# Shaping a nanobody against a LytTR family regulator

The starting design is a nanobody (VHH) modelled against a LytTR family transcriptional regulator from Absicoccus porci. Every structure here is computed, and every effect on binding comes from a prediction model's assessment of the interface, not from measurement.

Target: MKVVYEQVHEMEEESAYIRAVEKTSTIQSAIDLLKSGDGVIWCRHQNKIIRIPMHQIYYVESVDKHTYVYLMNTWYETKHRLYELENVLDPLFARCSKAMIINLRKVKQVQYEMGGRMRAELFNGEEVIISRSYVKEIKRRLDL

Starting nanobody: EVQLVESGGGLVQAGGSLRLSCVASGITFGNFKHAWYRQPPGNERDWVATISFNGQPYADSVKGRFTVSRDNAKNTLYLQMNSLEPEDTATYYCWDQRKEIWGQGTLVTVSS

Numbering runs sequentially along each chain, without an antibody scheme.

The nanobody sits on a surface made mostly of strands. Its CDR1 pairs backbone to backbone with target Glu127 and places Lys33 among target tyrosines and glutamates. CDR2 reaches target Tyr68, Asn73 and Glu126, while CDR3 meets Glu113 and Arg117. Framework Trp47 rests on target Val63, Asp64 and Tyr68.

Each trial makes substitutions in the nanobody and is compared with the running best, initially this design.

## Trial 1

Problem: What do F53R and P57F do in CDR2? Phe53 packs against target Asn124 and Glu126, and Pro57 against Tyr68.

Solution: Predicted binding is reduced. The model cannot place the variant confidently, so no contacts explain why.

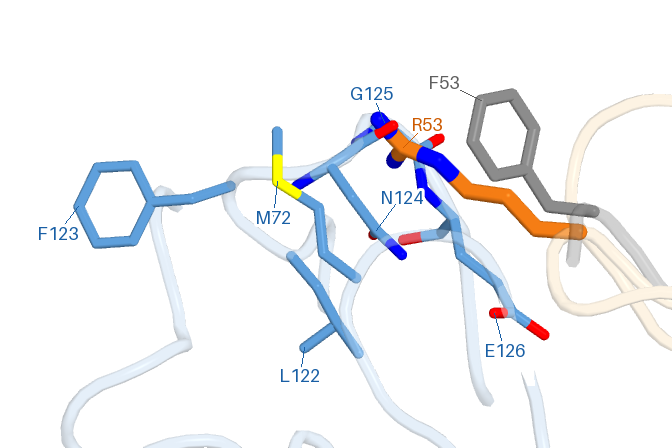
F53R overlaid on the earlier pose near target Asn124 and Glu126, with the old side chain gray, the new orange and the target blue. Dashes in these pictures mark polar contacts in a single prediction; the text goes by what most predictions agree on, which may be fewer bonds.

## Trial 2

Problem: How do F32H and K33W fare in CDR1? Phe32 lies against target Arg119, Glu127 and Ile129. Lys33 hydrogen-bonds to target Tyr59 and Tyr70 and forms salt bridges with Glu61 and Glu126.

Solution: Computed binding drops sharply, and the pose is uncertain. Tryptophan cannot replace lysine's charge, a plausible cost, though His32 may also matter.

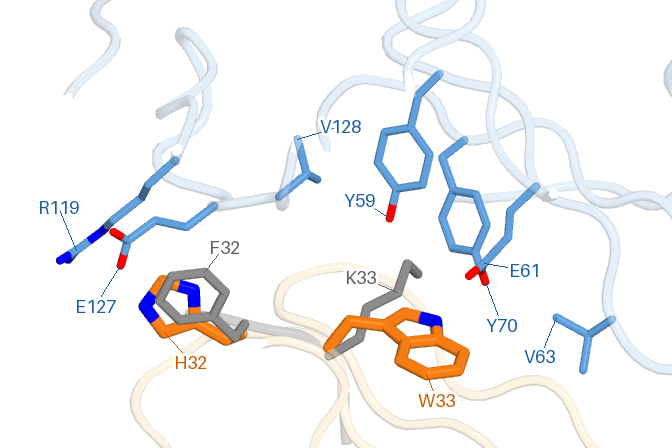
K33W and F32H overlaid on the earlier pose, by target Glu61 and Glu127.

## Trial 3

Problem: What follows from N54Y and P57W? Asn54 hydrogen-bonds to the backbone of target Leu71 and touches Asn73; Pro57 contacts Tyr68.

Solution: The variant scores far below the running best and has no reliable pose. Two large rings may crowd this loop.

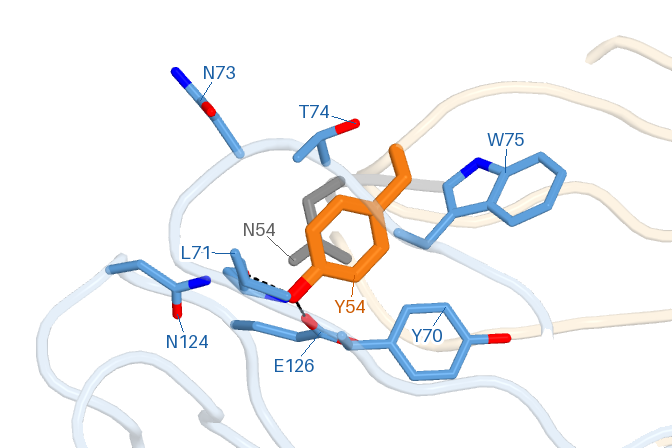
N54Y beside target Leu71 and Asn73.

## Trial 4

Problem: What about N31S and R98N? Asn31 hydrogen-bonds to the backbones of target Gly125 and Glu127. Arg98 forms a salt bridge with target Glu113 and a backbone hydrogen bond to Arg117, but sits near the like-charged Arg119.

Solution: Predicted binding is essentially unchanged, and the starting design stays. Both backbone bonds to Glu127 and Arg117 survive, and each new side chain adds a hydrogen bond to the same partner, perhaps offsetting the lost Gly125 bond and salt bridge.

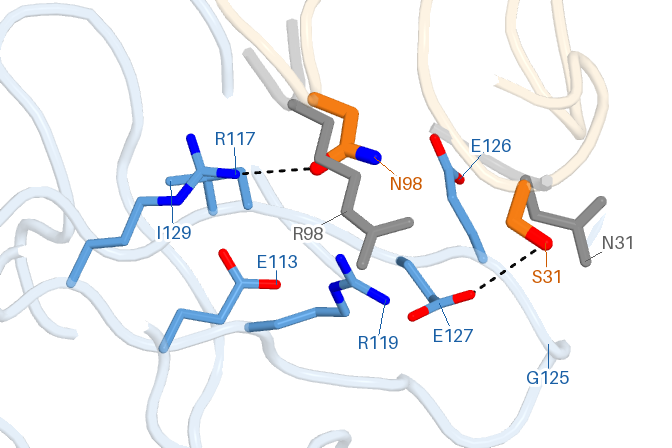
R98N and N31S near target Arg117 and Glu127.

## Trial 5

Problem: How does the complex respond to G55P and Q97N? Gly55 grazes target Tyr70 and Trp75, while Gln97 skims Met100, Arg117 and the strand from Glu127 to Ile129.

Solution: The pair is predicted to destabilize it greatly. With no trustworthy pose, the cause is unclear.

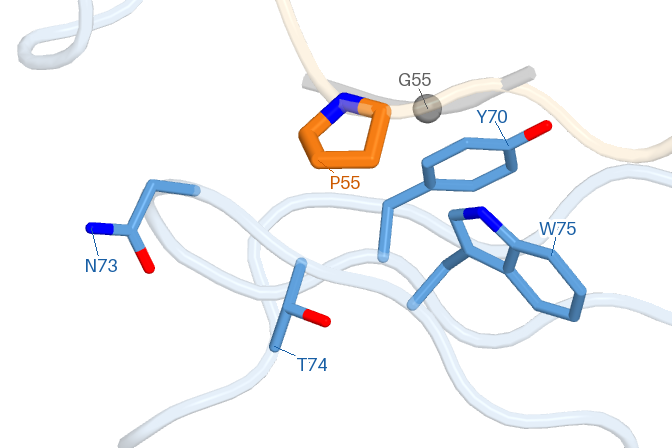
G55P near target Tyr70 and Trp75.

## Trial 6

Problem: What do K33R and P57K bring? Lys33 bridges target Glu61 and Glu126, and Pro57 rests on Tyr68.

Solution: This is expected to be a much weaker binder, with an uncertain pose. Arginine keeps the charge, so its shape may fit poorly, or Lys57 may be responsible.

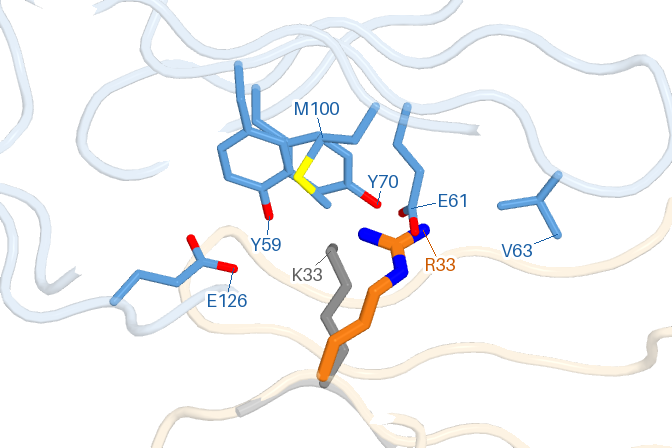
K33R overlaid on the earlier pose among target Tyr59, Glu61 and Tyr70.

## Trial 7

Problem: What happens with F32R and F53N? Phe32 covers target Arg119, Glu127 and Ile129, and Phe53 covers Asn124 and Glu126.

Solution: Computed binding goes far down, and no dependable pose emerges. Losing both nonpolar surfaces is a likely cost, and Arg32 could repel target Arg119.

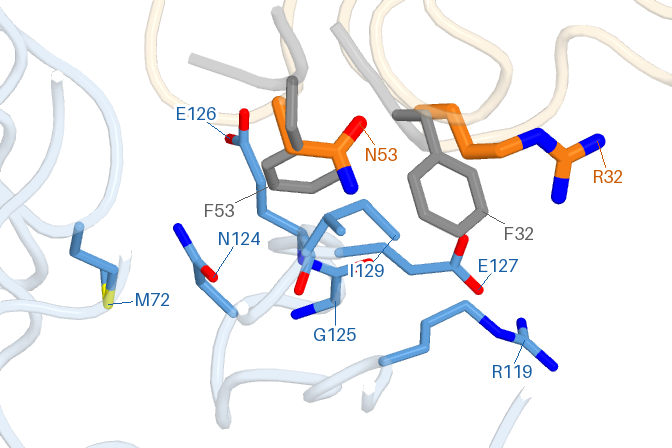
F53N and F32R near target Glu126 and Arg119.

## Trial 8

Problem: Where do F53L and Q56A lead? Phe53 contacts target Asn124 and Glu126, while Gln56 only brushes Trp75.

Solution: Predicted binding is greatly improved, making this the running best. Leu53 packs against target Gly125 and Glu126, Ala56 remains peripheral, and nanobody Ser52 gains a hydrogen bond to Glu126. Smaller side chains may let CDR2 settle better, though neither substitution is tested alone.

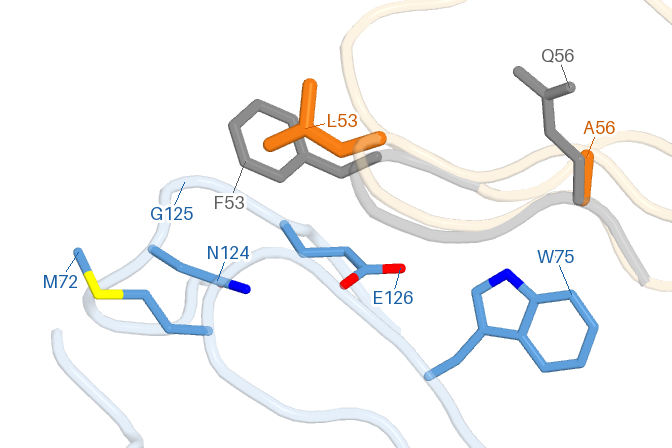
F53L and Q56A near target Gly125, Glu126 and Trp75.

## Trial 9

Problem: What do G55P and Q97N do on this background? Gly55 still lightly touches target Tyr70 and Trp75, and Gln97 the region around Ile129.

Solution: The variant scores far below the running best. Pro55 makes a backbone hydrogen bond to target Trp75, and nanobody Asn54 gains contacts nearby. However, Asn31 loses its bonds to target Gly125 and Glu127, and Phe32 leaves Ile129. Loosening CDR1 probably outweighs the CDR2 gains.

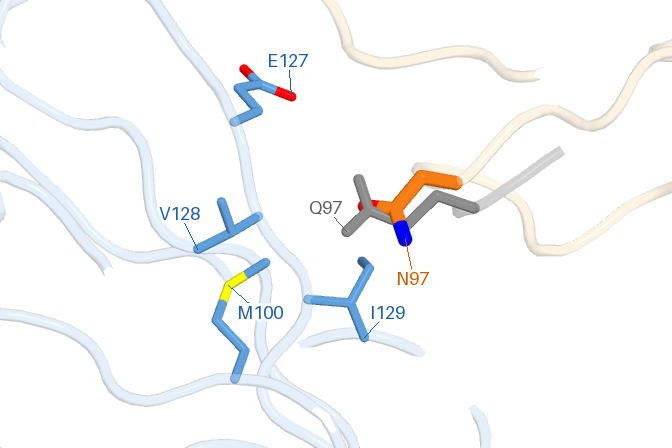
Q97N near target Glu127, Val128 and Ile129.

## Trial 10

Problem: How do F32N and L53H compare? Phe32 lies across target Arg119 and Glu127 to Ile129; Leu53 meets Gly125 and Glu126.

Solution: Predicted binding is greatly reduced, with no reliable placement. As in trial 7, making both positions polar probably sacrifices useful packing.

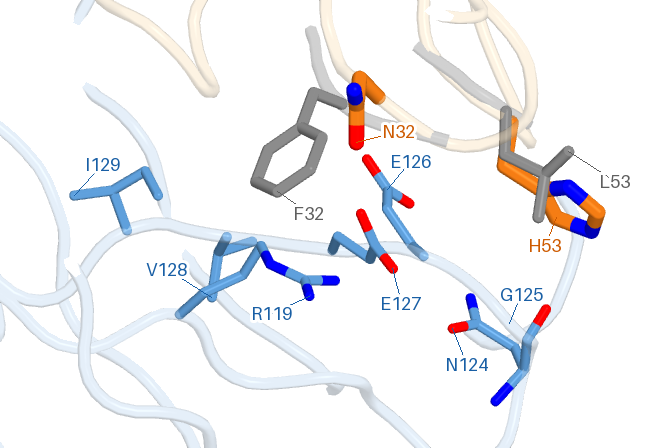
L53H and F32N by target Glu126 and Ile129.

## Trial 11

Problem: What comes of G55P with P57I? Gly55 has only glancing contact with target Tyr70 and Trp75, while Pro57 packs against Tyr68 and Trp75.

Solution: Computed binding goes up, and both substitutions join the running best. Pro55 rests on target Trp75 and bonds to it through the backbone, while Ile57 spans Val63, Tyr68 and Trp75. Nanobody Asn54 gains contacts with Tyr70 and Thr74. Fuller coverage of this hydrophobic patch seems to outweigh losing the Lys33 bridge to target Glu126 and Trp47's contact with Tyr68.

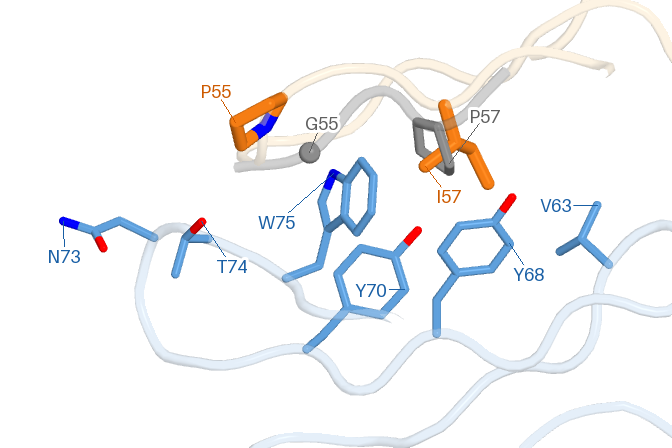
P57I and G55P against target Val63, Tyr68 and Trp75.

## Trial 12

Problem: What is the effect of H34T and Q97N? His34 has no consistent target contact, while Gln97 now packs against target Ile129.

Solution: The pair is predicted to destabilize the complex. Thr34 makes no lasting contact, and the shorter Asn97 only grazes Ile129. Nanobody Arg98 picks up Ile129 but loses its salt bridge to target Glu113, and nanobody Glu100 loses its own to Arg117, suggesting a disturbed CDR3.

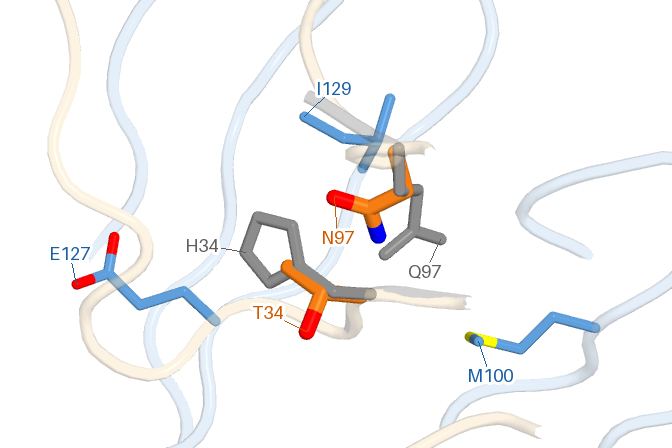
Q97N and H34T, with target Met100 and Ile129.

## Trial 13

Problem: And Q97N with K99Y? Gln97 touches target Ile129, and Lys99 forms a salt bridge with Glu113.

Solution: Predicted binding stays about level, so neither is kept. Asn97 again retreats from Ile129, and Tyr99 finds no steady partner. The lysine's bridge appears dispensable.

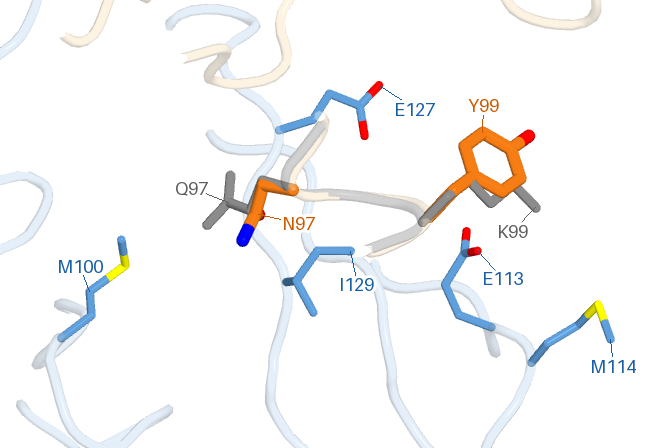
Q97N and K99Y near target Ile129 and Glu113.

## Trial 14

Problem: How do F32L and R98T behave? Phe32 contacts target Arg119, Glu127 and Ile129, while Arg98 binds Glu113 and Arg117.

Solution: The variant scores about even with the running best, which stays. Leu32 packs along target Glu127 to Ile129, and Thr98 touches Glu113 and retains the backbone bond to Arg117. Position 32 apparently needs hydrophobic bulk more than a ring.

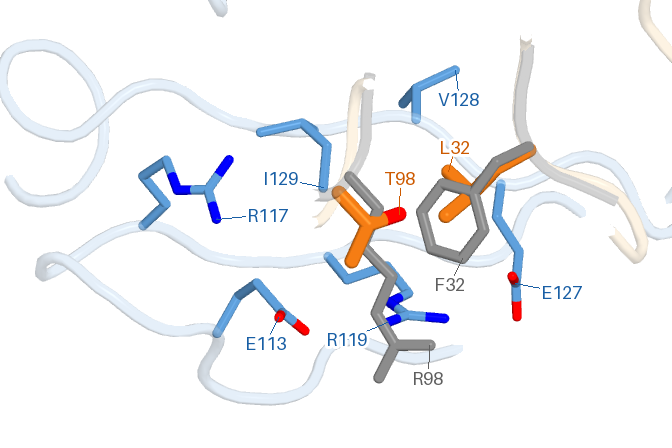
F32L and R98T near target Ile129 and Glu113.

## Trial 15

Problem: What results from F32H and K33H? Phe32 rests on target Arg119, Glu127 and Ile129, while Lys33 bonds to Tyr59, Tyr70 and Glu61.

Solution: A much weaker binder is expected. His32 keeps only Glu127, and His33 only Tyr59. Histidine is more polar than phenylalanine, shorter than lysine and mostly neutral, which likely explains the lost packing and salt bridge.

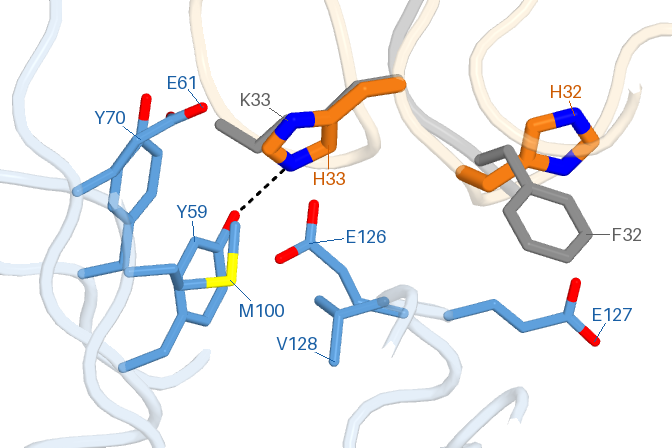
K33H and F32H near target Tyr59, Glu61 and Glu127.

## Trial 16

Problem: What do H34T and K99Y do together? His34 lacks a steady target partner, and Lys99 pairs with target Glu113.

Solution: Predicted binding is improved, and both are kept. Tyr99 packs against target Met114, nanobody Phe32 adds Val128, and Arg98 packs against Glu113. Thr34 has no steady contact, so any effect is probably indirect. Neither substitution brought a gain alongside Q97N, so they may need Gln97, or each other.

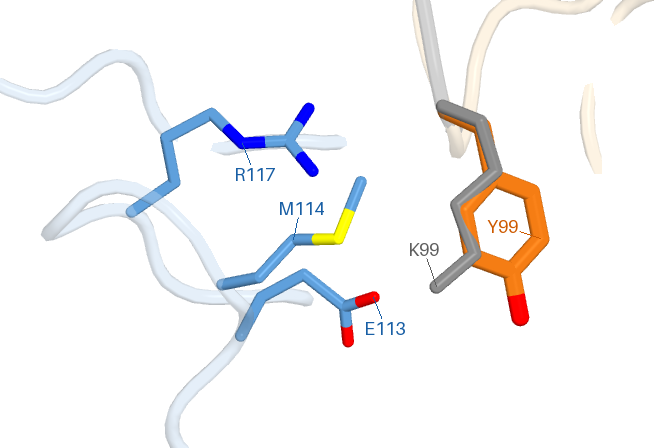
K99Y beside target Glu113 and Met114.

## The resulting design

The overall best carries H34T, F53L, G55P, Q56A, P57I and K99Y. It scores far above the start, with a confidently predicted interface.

Final nanobody: EVQLVESGGGLVQAGGSLRLSCVASGITFGNFKTAWYRQPPGNERDWVATISLNPAIYADSVKGRFTVSRDNAKNTLYLQMNSLEPEDTATYYCWDQRYEIWGQGTLVTVSS

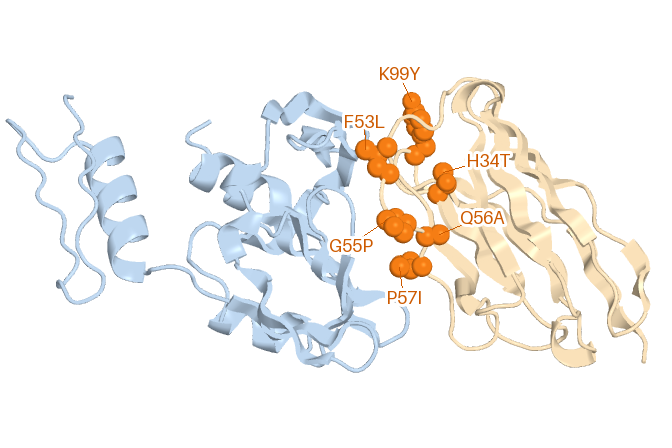
The final complex, with the target pale blue, the nanobody pale orange and substituted side chains as orange spheres.

## What this target wants

In CDR1, the predictions favor backbone pairing between position 31 and target Glu127, phenylalanine or leucine at 32 over Ile129, and Lys33 reaching Tyr59, Glu61 and Tyr70.

In CDR2, they favor compact nonpolar residues: Leu53 by target Gly125 and Glu126, with Ala56, and Pro55 with Ile57 on the patch around Trp75. Ser52 and Asn54 supply hydrogen bonds.

In CDR3, they favor keeping Gln97 and pairing Tyr99, on target Met114, with Thr34. Position 98 tolerates different side chains, each keeping the backbone bond to target Arg117.

They argue against polar residues at 32 and 53, replacing Lys33, aromatics at 54 or 57, lysine at 57, and Q97N. All were tested in pairs, so each warning carries some doubt.